The binder covers a patch of bacterial NifB, the FeMo cofactor biosynthesis protein, where a strand runs into a proline-containing loop and then a helix. Nonpolar side chains fill the middle of this surface, with charged and polar ones around it. The binder is a 68-residue miniprotein with three helices. All structures and effects on binding come from computer modelling rather than measurement.

Target sequence: MAYRIAVASTDGIVVNQHFGHAEKFHIIELDAETGKYEYKGTREVERVCQGHYHNDSSFDKVIDVLSDVHAVLVAKIGSGASQQLESRGLTVYEAPFPVEPLVEKIIADKLWEVDEWQYPTKN

Starting binder sequence: MSFEERQARMMRIMAPLEIPMIAEITRENPGVRTHRSFIAFIERYLETELSDEIRNFYIRVFDEVMAQ

Structure prediction before any mutation:
Amino acid sequence: MAYRIAVASTDGIVVNQHFGHAEKFHIIELDAETGKYEYKGTREVERVCQGHYHNDSSFDKVIDVLSDVHAVLVAKIGSGASQQLESRGLTVYEAPFPVEPLVEKIIADKLWEVDEWQYPTKN
Amino acid sequence: MSFEERQARMMRIMAPLEIPMIAEITRENPGVRTHRSFIAFIERYLETELSDEIRNFYIRVFDEVMAQ
Repeated sequence: MAYRIAVASTDGIVVNQHFGHAEKFHIIELDAETGKYEYKGTREVERVCQGHYHNDSSFDKVIDVLSDVHAVLVAKIGSGASQQLESRGLTVYEAPFPVEPLVEKIIADKLWEVDEWQYPTKN
Repeated sequence: MSFEERQARMMRIMAPLEIPMIAEITRENPGVRTHRSFIAFIERYLETELSDEIRNFYIRVFDEVMAQ
């Protein structure tokens, strides 16, 4: 089963963007069977926050853009936004770390299994 | 698993990787020697403030590096 993450980054090297200010997400697909990953490109979005202002239309658009993603990794996220993402089925992490070591660690520790292991879908 | 529990797990798995990177930062930046200067360095790079939990994580790793 392929696990897909979106990382909020300007350069694809470090997860360096606050969720509300992110304009670009890098999509990475993790292969649980091989333990390898593949960059699947970038997706551009409108900023959700403009200074102190939250734009509900842009938030819904970000959700739509990331509708096929299992987890979203950002440098920082407010509790309201994180609760909304999770209510829509997206797992969120604050993970302000270099992307490649982070992805390798996610695969090695099988981070995705903690939330999904309740369903015995494998024999 | 709650957001808080997931964050704790994330920080635990990343700590061993962060130690050598932070050691390099302190070697390359002689002025980065206190909690305040270190956190300012990290937050400038990220262009955002760290959450309390992530800030405390970075401080713990920094202290471990500086103790070596």

At the start, binder helix 1 lies across the target's Y93, L102 and K105, while the end of helix 2, the following loop and helix 3 gather around the target's P96 and F97. Each mutation is made in the binder and judged against the parent sequence, meaning the best design so far.

The first mutant changes I to M at position 54, in helix 3, and predicted affinity rises sharply. Isoleucine rests against target P96, whereas methionine reaches both P96 and F97. The longer, unbranched side chain probably follows this nonpolar loop more closely. Binder T48 also gains a hydrogen bond to the backbone of target N16. This mutant becomes the parent sequence.

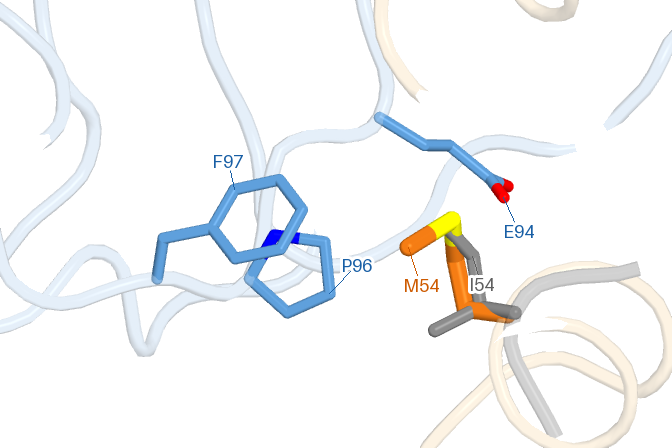
I to M at position 54, with the old side chain in gray, the new one in orange and target E94, P96 and F97 in blue. Throughout, dashed lines are the polar contacts of just the one model drawn; the text counts only contacts that most of the models share.

Changing I to Y at position 13, in helix 1, gives a poorer predicted binder. Tyrosine keeps isoleucine's contacts with target K105 and D109 and adds L111, so the local contacts do not explain the decline. Farther away, binder L46 loses target F97, which may reflect a small adjustment to the bulky ring.

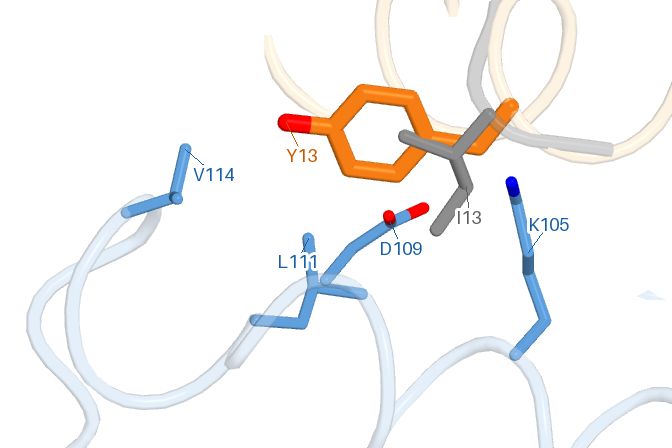
I to Y at position 13, beside target K105, D109, L111 and V114.

With M to S at position 14, also in helix 1, predicted affinity falls steeply. Methionine spans target F97, L102 and K105, but serine reaches only F97, and binder M10 loses target L102 as well. A small polar side chain likely leaves this largely nonpolar space underfilled.

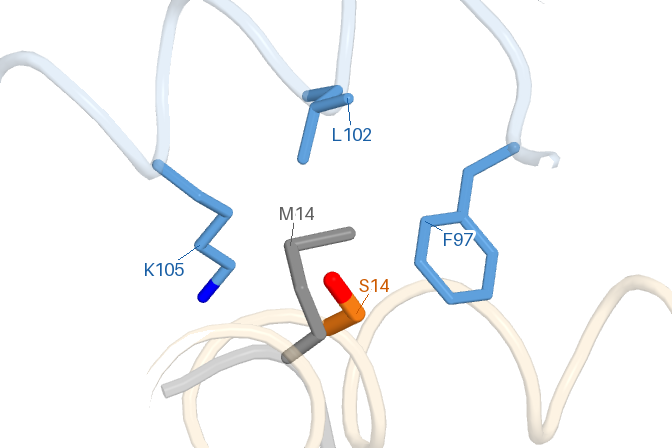
M to S at position 14, with target F97, L102 and K105.

Mutating M to Y at position 54 leaves predicted affinity about level. Tyrosine covers target P96 and F97 as methionine does, and also lies against E94 and hydrogen-bonds to its backbone. Reaching both nonpolar residues may be what counts, since the additions bring no clear benefit. The parent sequence keeps M54.

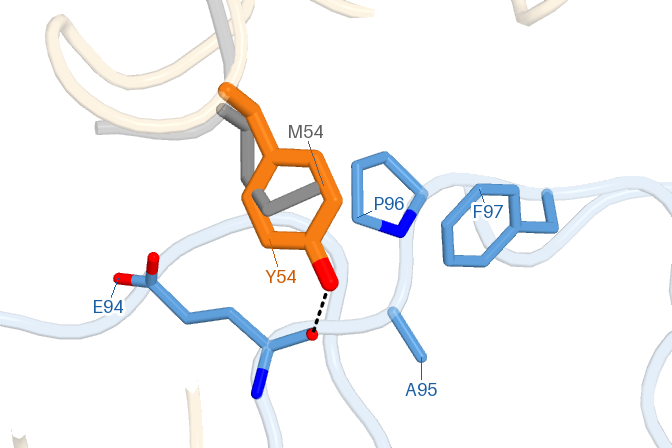
M to Y at position 54, next to target E94, A95, P96 and F97.

The mutant with Y to W at position 58, in helix 3, is predicted to bind much more weakly. Tyrosine hydrogen-bonds to the backbone of target P96 and leans on F97. The mutant cannot be placed reliably, so its contacts are unknown. Tryptophan lacks the hydroxyl and has a larger ring system, and either difference could spoil the fit.

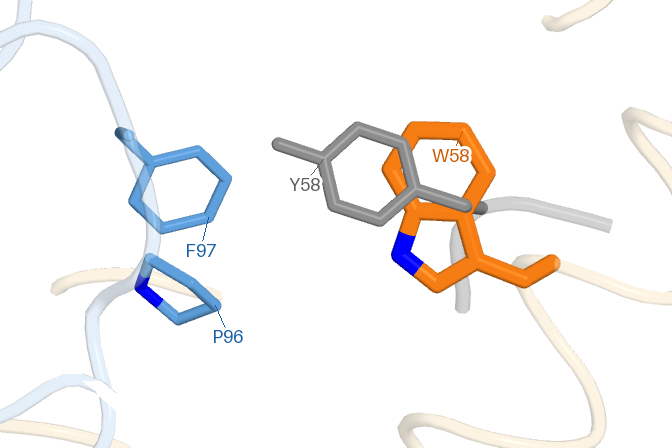
Y to W at position 58, laid onto the parent's pose beside target P96 and F97.

Predicted affinity falls with S to N at position 51, in the loop before helix 3. Both residues hydrogen-bond to target E94, but only serine also touches K76. Binder T48 loses its hydrogen bond to the backbone of target N16 too, suggesting that the smaller residue lets this loop sit better.

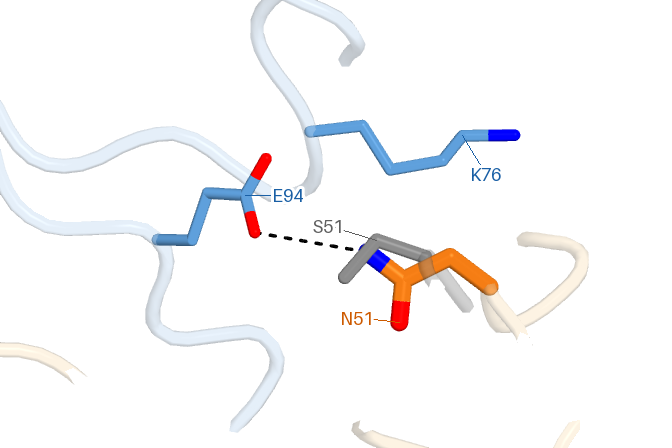
S to N at position 51, with target K76 and E94.

Next comes I to E at position 13, which is predicted to bind more weakly. Isoleucine's packing against target K105 and D109 gives way to a negative charge near D109, a plausible source of repulsion. Taken with the tyrosine mutant, this points to a preference for a moderately sized nonpolar residue.

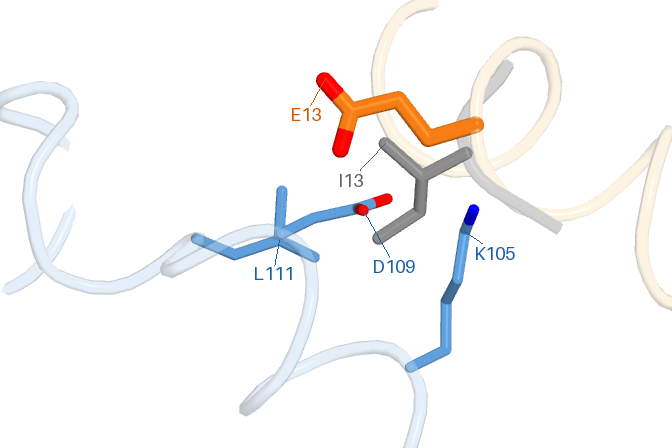
I to E at position 13, near target K105, D109 and L111.

Changing M to V at position 14 makes a far poorer predicted binder. Like serine, valine keeps target F97 but loses L102 and K105. Since valine is nonpolar, hydrophobicity alone appears insufficient here, and methionine's length is probably what both replacements lack.

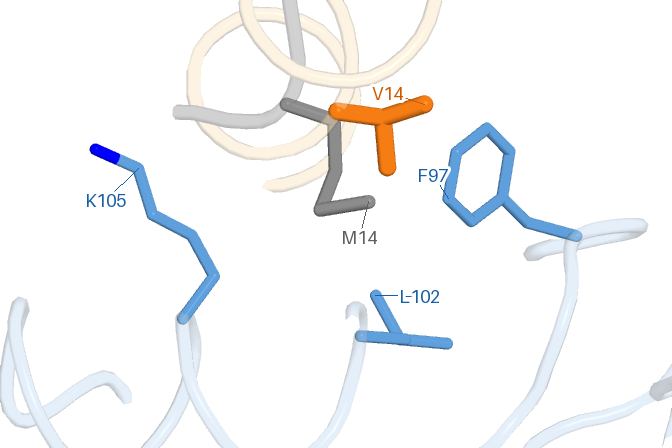
M to V at position 14, alongside target F97, L102 and K105.

After F to V at position 57, in helix 3, predicted affinity falls a long way. Phenylalanine sits against target F97 in the parent sequence, while the mutant yields no trustworthy bound arrangement. Losing the contact between two aromatic side chains is a likely cause, though valine's low helix propensity could contribute.

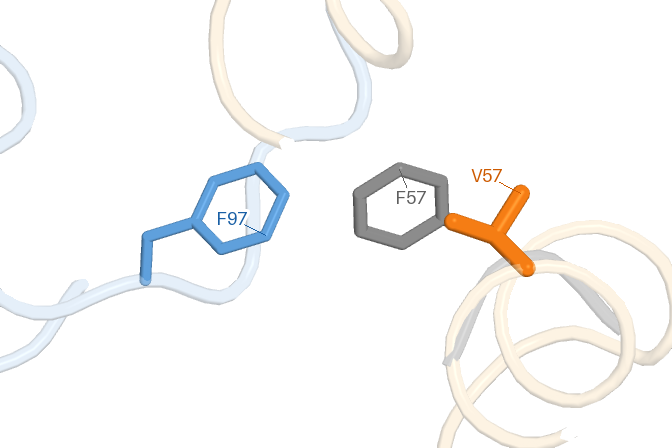
F to V at position 57, with target F97.

The mutation E to L at position 53, in helix 3, gives a better predicted binder. Glutamate places its negative charge close to target E94, whereas leucine is neutral and only grazes that residue. With no other contacts changing, relief of repulsion is a likelier explanation than new packing. L53 joins M54 in the parent sequence.

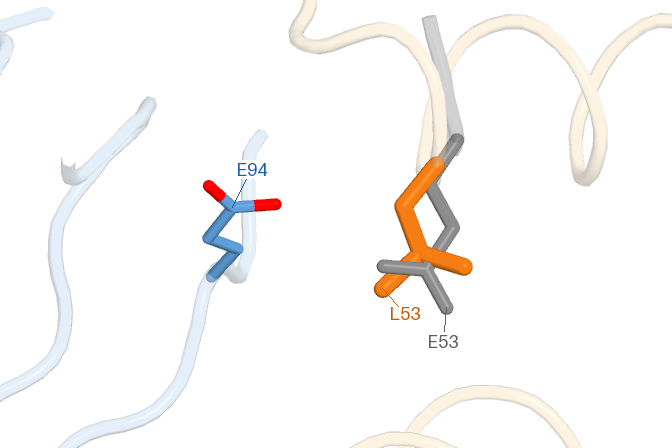
E to L at position 53, next to target E94.

With L to A at position 50, in the loop before helix 3, the design is predicted to bind far more weakly. Leucine lies against target P96, but alanine loses it and merely brushes K76. Binder L46 and E47 also lose contacts with target F97 and N16, respectively, so leucine may anchor this whole stretch.

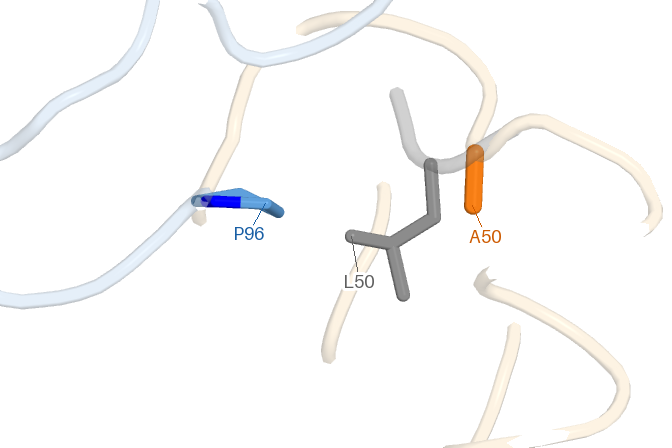
L to A at position 50, with target P96.

The mutant carrying L to D at position 50 is a much poorer predicted binder. Its placement on the target is too uncertain to interpret. Aspartate would offer a charge where leucine gives target P96 a nonpolar partner, and both replacements fit a need for hydrophobic bulk.

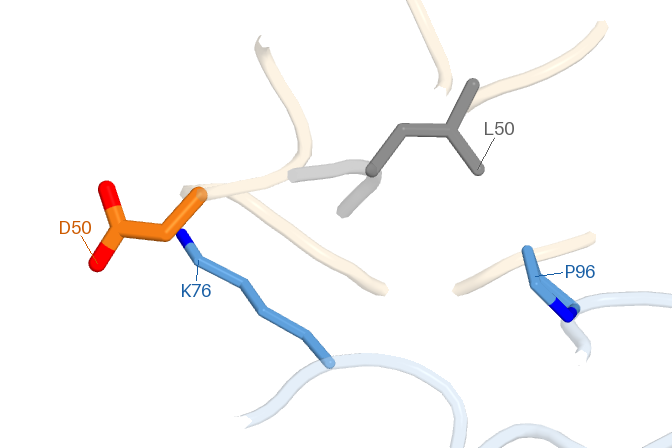
L to D at position 50, superimposed on the parent's pose near target K76 and P96.

Predicted affinity rises with F to R at position 3, near the start of helix 1. Phenylalanine contacts target I77, S82, V92 and E94. Arginine instead hydrogen-bonds to S82 and lies along S82 and E86. A long, positively charged side chain plausibly suits this polar, acidic edge. R3 is carried forward in the parent sequence.

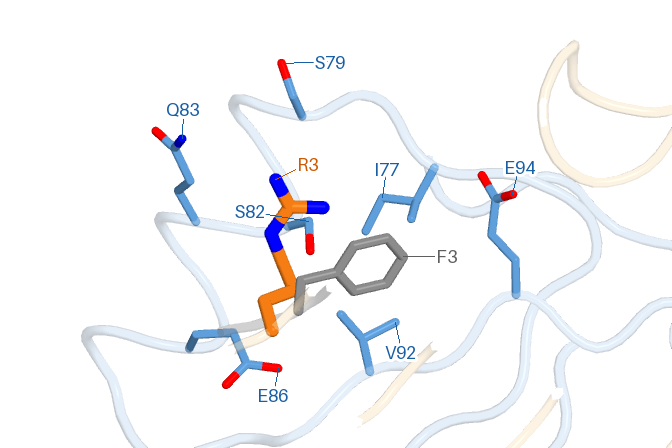
F to R at position 3, among target I77, S79, S82, Q83, E86, V92 and E94.

On changing Y to L at position 45, in helix 2, predicted affinity falls sharply. Tyrosine only skims target V14 and P98, and leucine makes no consistent contact. The binder shifts, with its M14 leaving target A95 and P96. Tyrosine's light contacts hardly explain so large an effect, but the ring may help hold the binder's shape or orientation.

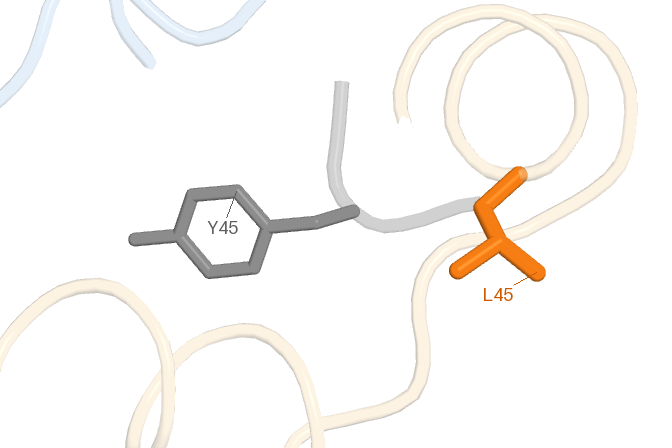
Y to L at position 45, with the parent binder laid onto the new pose and no target residue near enough to draw.

Mutating L to W at position 17, in helix 1, produces a poorer predicted binder. Leucine nestles among target F97, L102 and K105, while tryptophan meets P98 and P101 instead. The large ring may not fit the space that leucine occupies. Binder I13 also loses target L111.

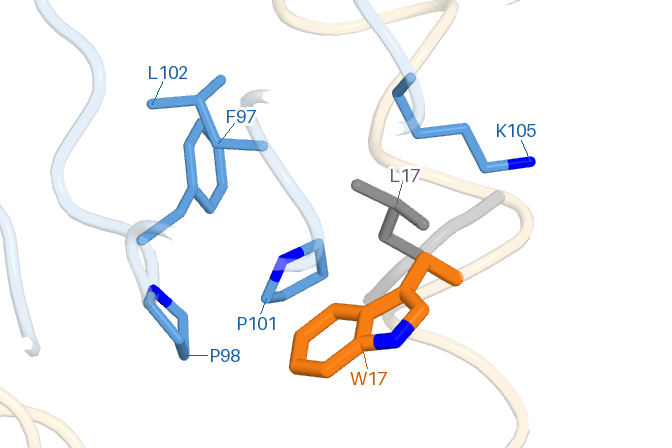
L to W at position 17, with target F97, P98, P101, L102 and K105.

For R to P at position 9, in helix 1, predicted affinity is essentially unchanged. Proline keeps the contact with target V114 but loses arginine's hydrogen bond to the D109 backbone. Binder R3 gains a salt bridge to target E94, which may compensate. Proline usually strains a helix, yet no net cost appears. The parent sequence retains R9.

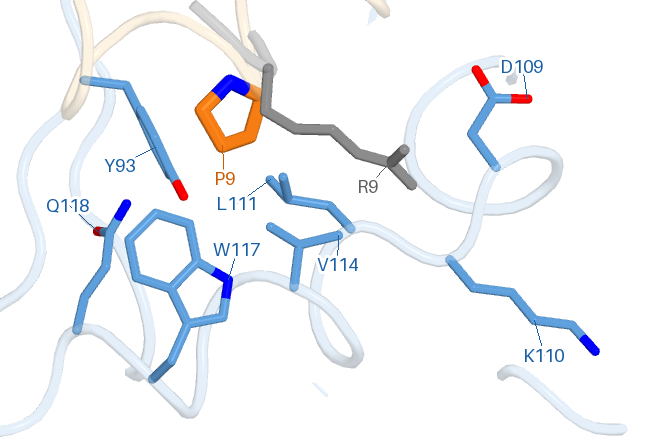
R to P at position 9, near target Y93, D109, K110, L111, V114, W117 and Q118.

The mutant with M to I at position 10, in helix 1, is predicted to bind much more weakly. Methionine touches target Y93 and A95; isoleucine keeps Y93 and trades A95 for L102 and L111. Binder M14 moves off target A95 and P96 as well. Branching close to the backbone may change how the helix sits, although the contacts alone do not explain the size of the drop.

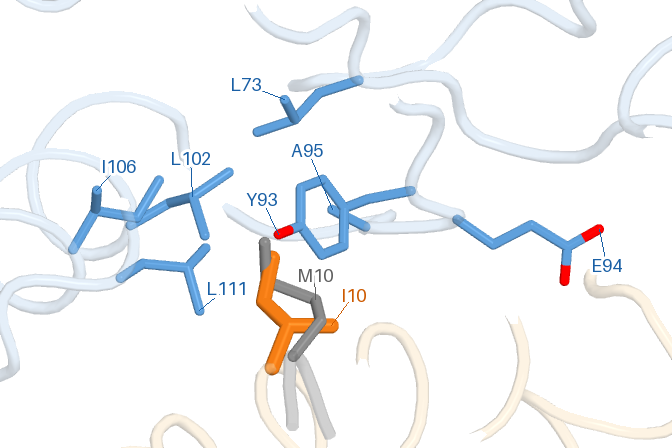
M to I at position 10, among target L73, Y93, E94, A95, L102, I106 and L111.

Predicted affinity holds about steady with E to L at position 47, in the loop after helix 2. Glutamate hydrogen-bonds to target N16 but sits near the negative charge of D11, while leucine scarcely meets either. Losing a hydrogen bond and removing a repulsion may cancel out. E47 stays in the parent sequence.

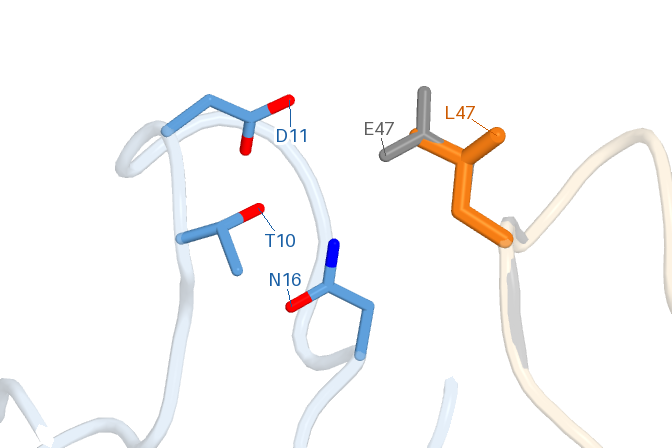
E to L at position 47, beside target T10, D11 and N16.

With L to Y at position 17, predicted affinity falls. Tyrosine behaves like tryptophan, giving up target F97, L102 and K105 for P98 and P101. The same displacement with two aromatic residues suggests that this site suits a smaller aliphatic side chain, and L17 remains.

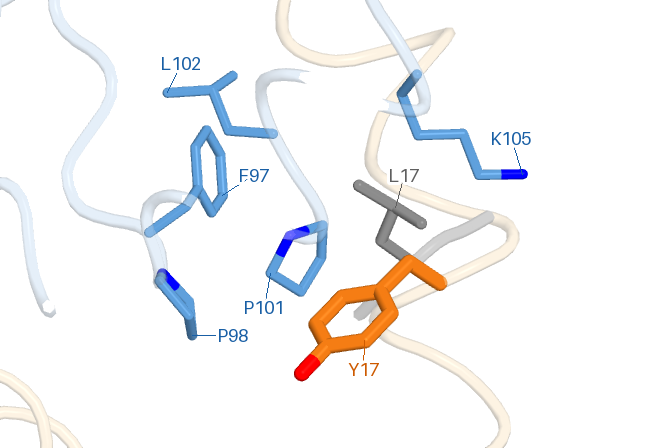
L to Y at position 17, alongside target F97, P98, P101, L102 and K105.

The best design overall combines F to R at position 3, E to L at position 53 and I to M at position 54. It is predicted to bind far more tightly than the starting design, and its interface is modelled with confidence.

Final binder sequence: MSREERQARMMRIMAPLEIPMIAEITRENPGVRTHRSFIAFIERYLETELSDLMRNFYIRVFDEVMAQ

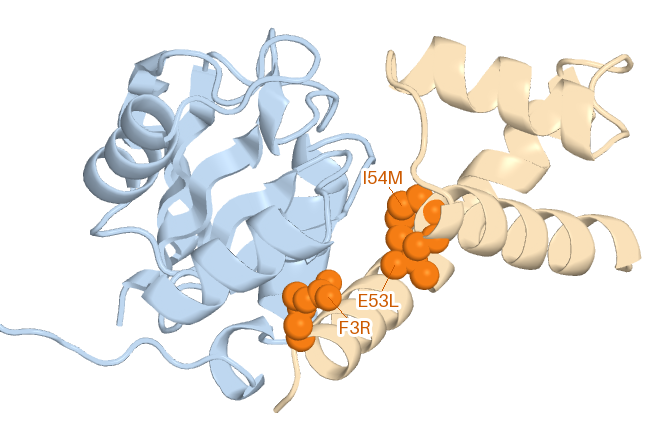
The final complex, with the target in pale blue, the binder in pale orange and side chains that differ from the start as orange spheres.

Against this target, the predictions favor closely fitted nonpolar cover from Y93 through P96 and F97 to L102. On binder helix 1, that means long, unbranched methionines at positions 10 and 14, with medium aliphatic residues at 13 and 17. Around the target's loop, they favor a binder with leucine at 50, a long side chain such as methionine or tyrosine at 54, phenylalanine at 57 and a hydrogen-bonding tyrosine at 58. Binder Y45 also appears important despite little direct contact.

At the polar edges, the predictions favor a binder with arginine at 3, serine at 51 and a neutral residue at 53, while positions 9 and 47 tolerate the replacements tried. They disfavor acidic residues at binder positions 13 and 53, which face target D109 and E94. They also argue against shrinking the side chains at 14, 45, 50 or 57, placing a charge at 50 or isoleucine at 10, adding aromatic bulk at 13 or 17, and enlarging the ring at 58.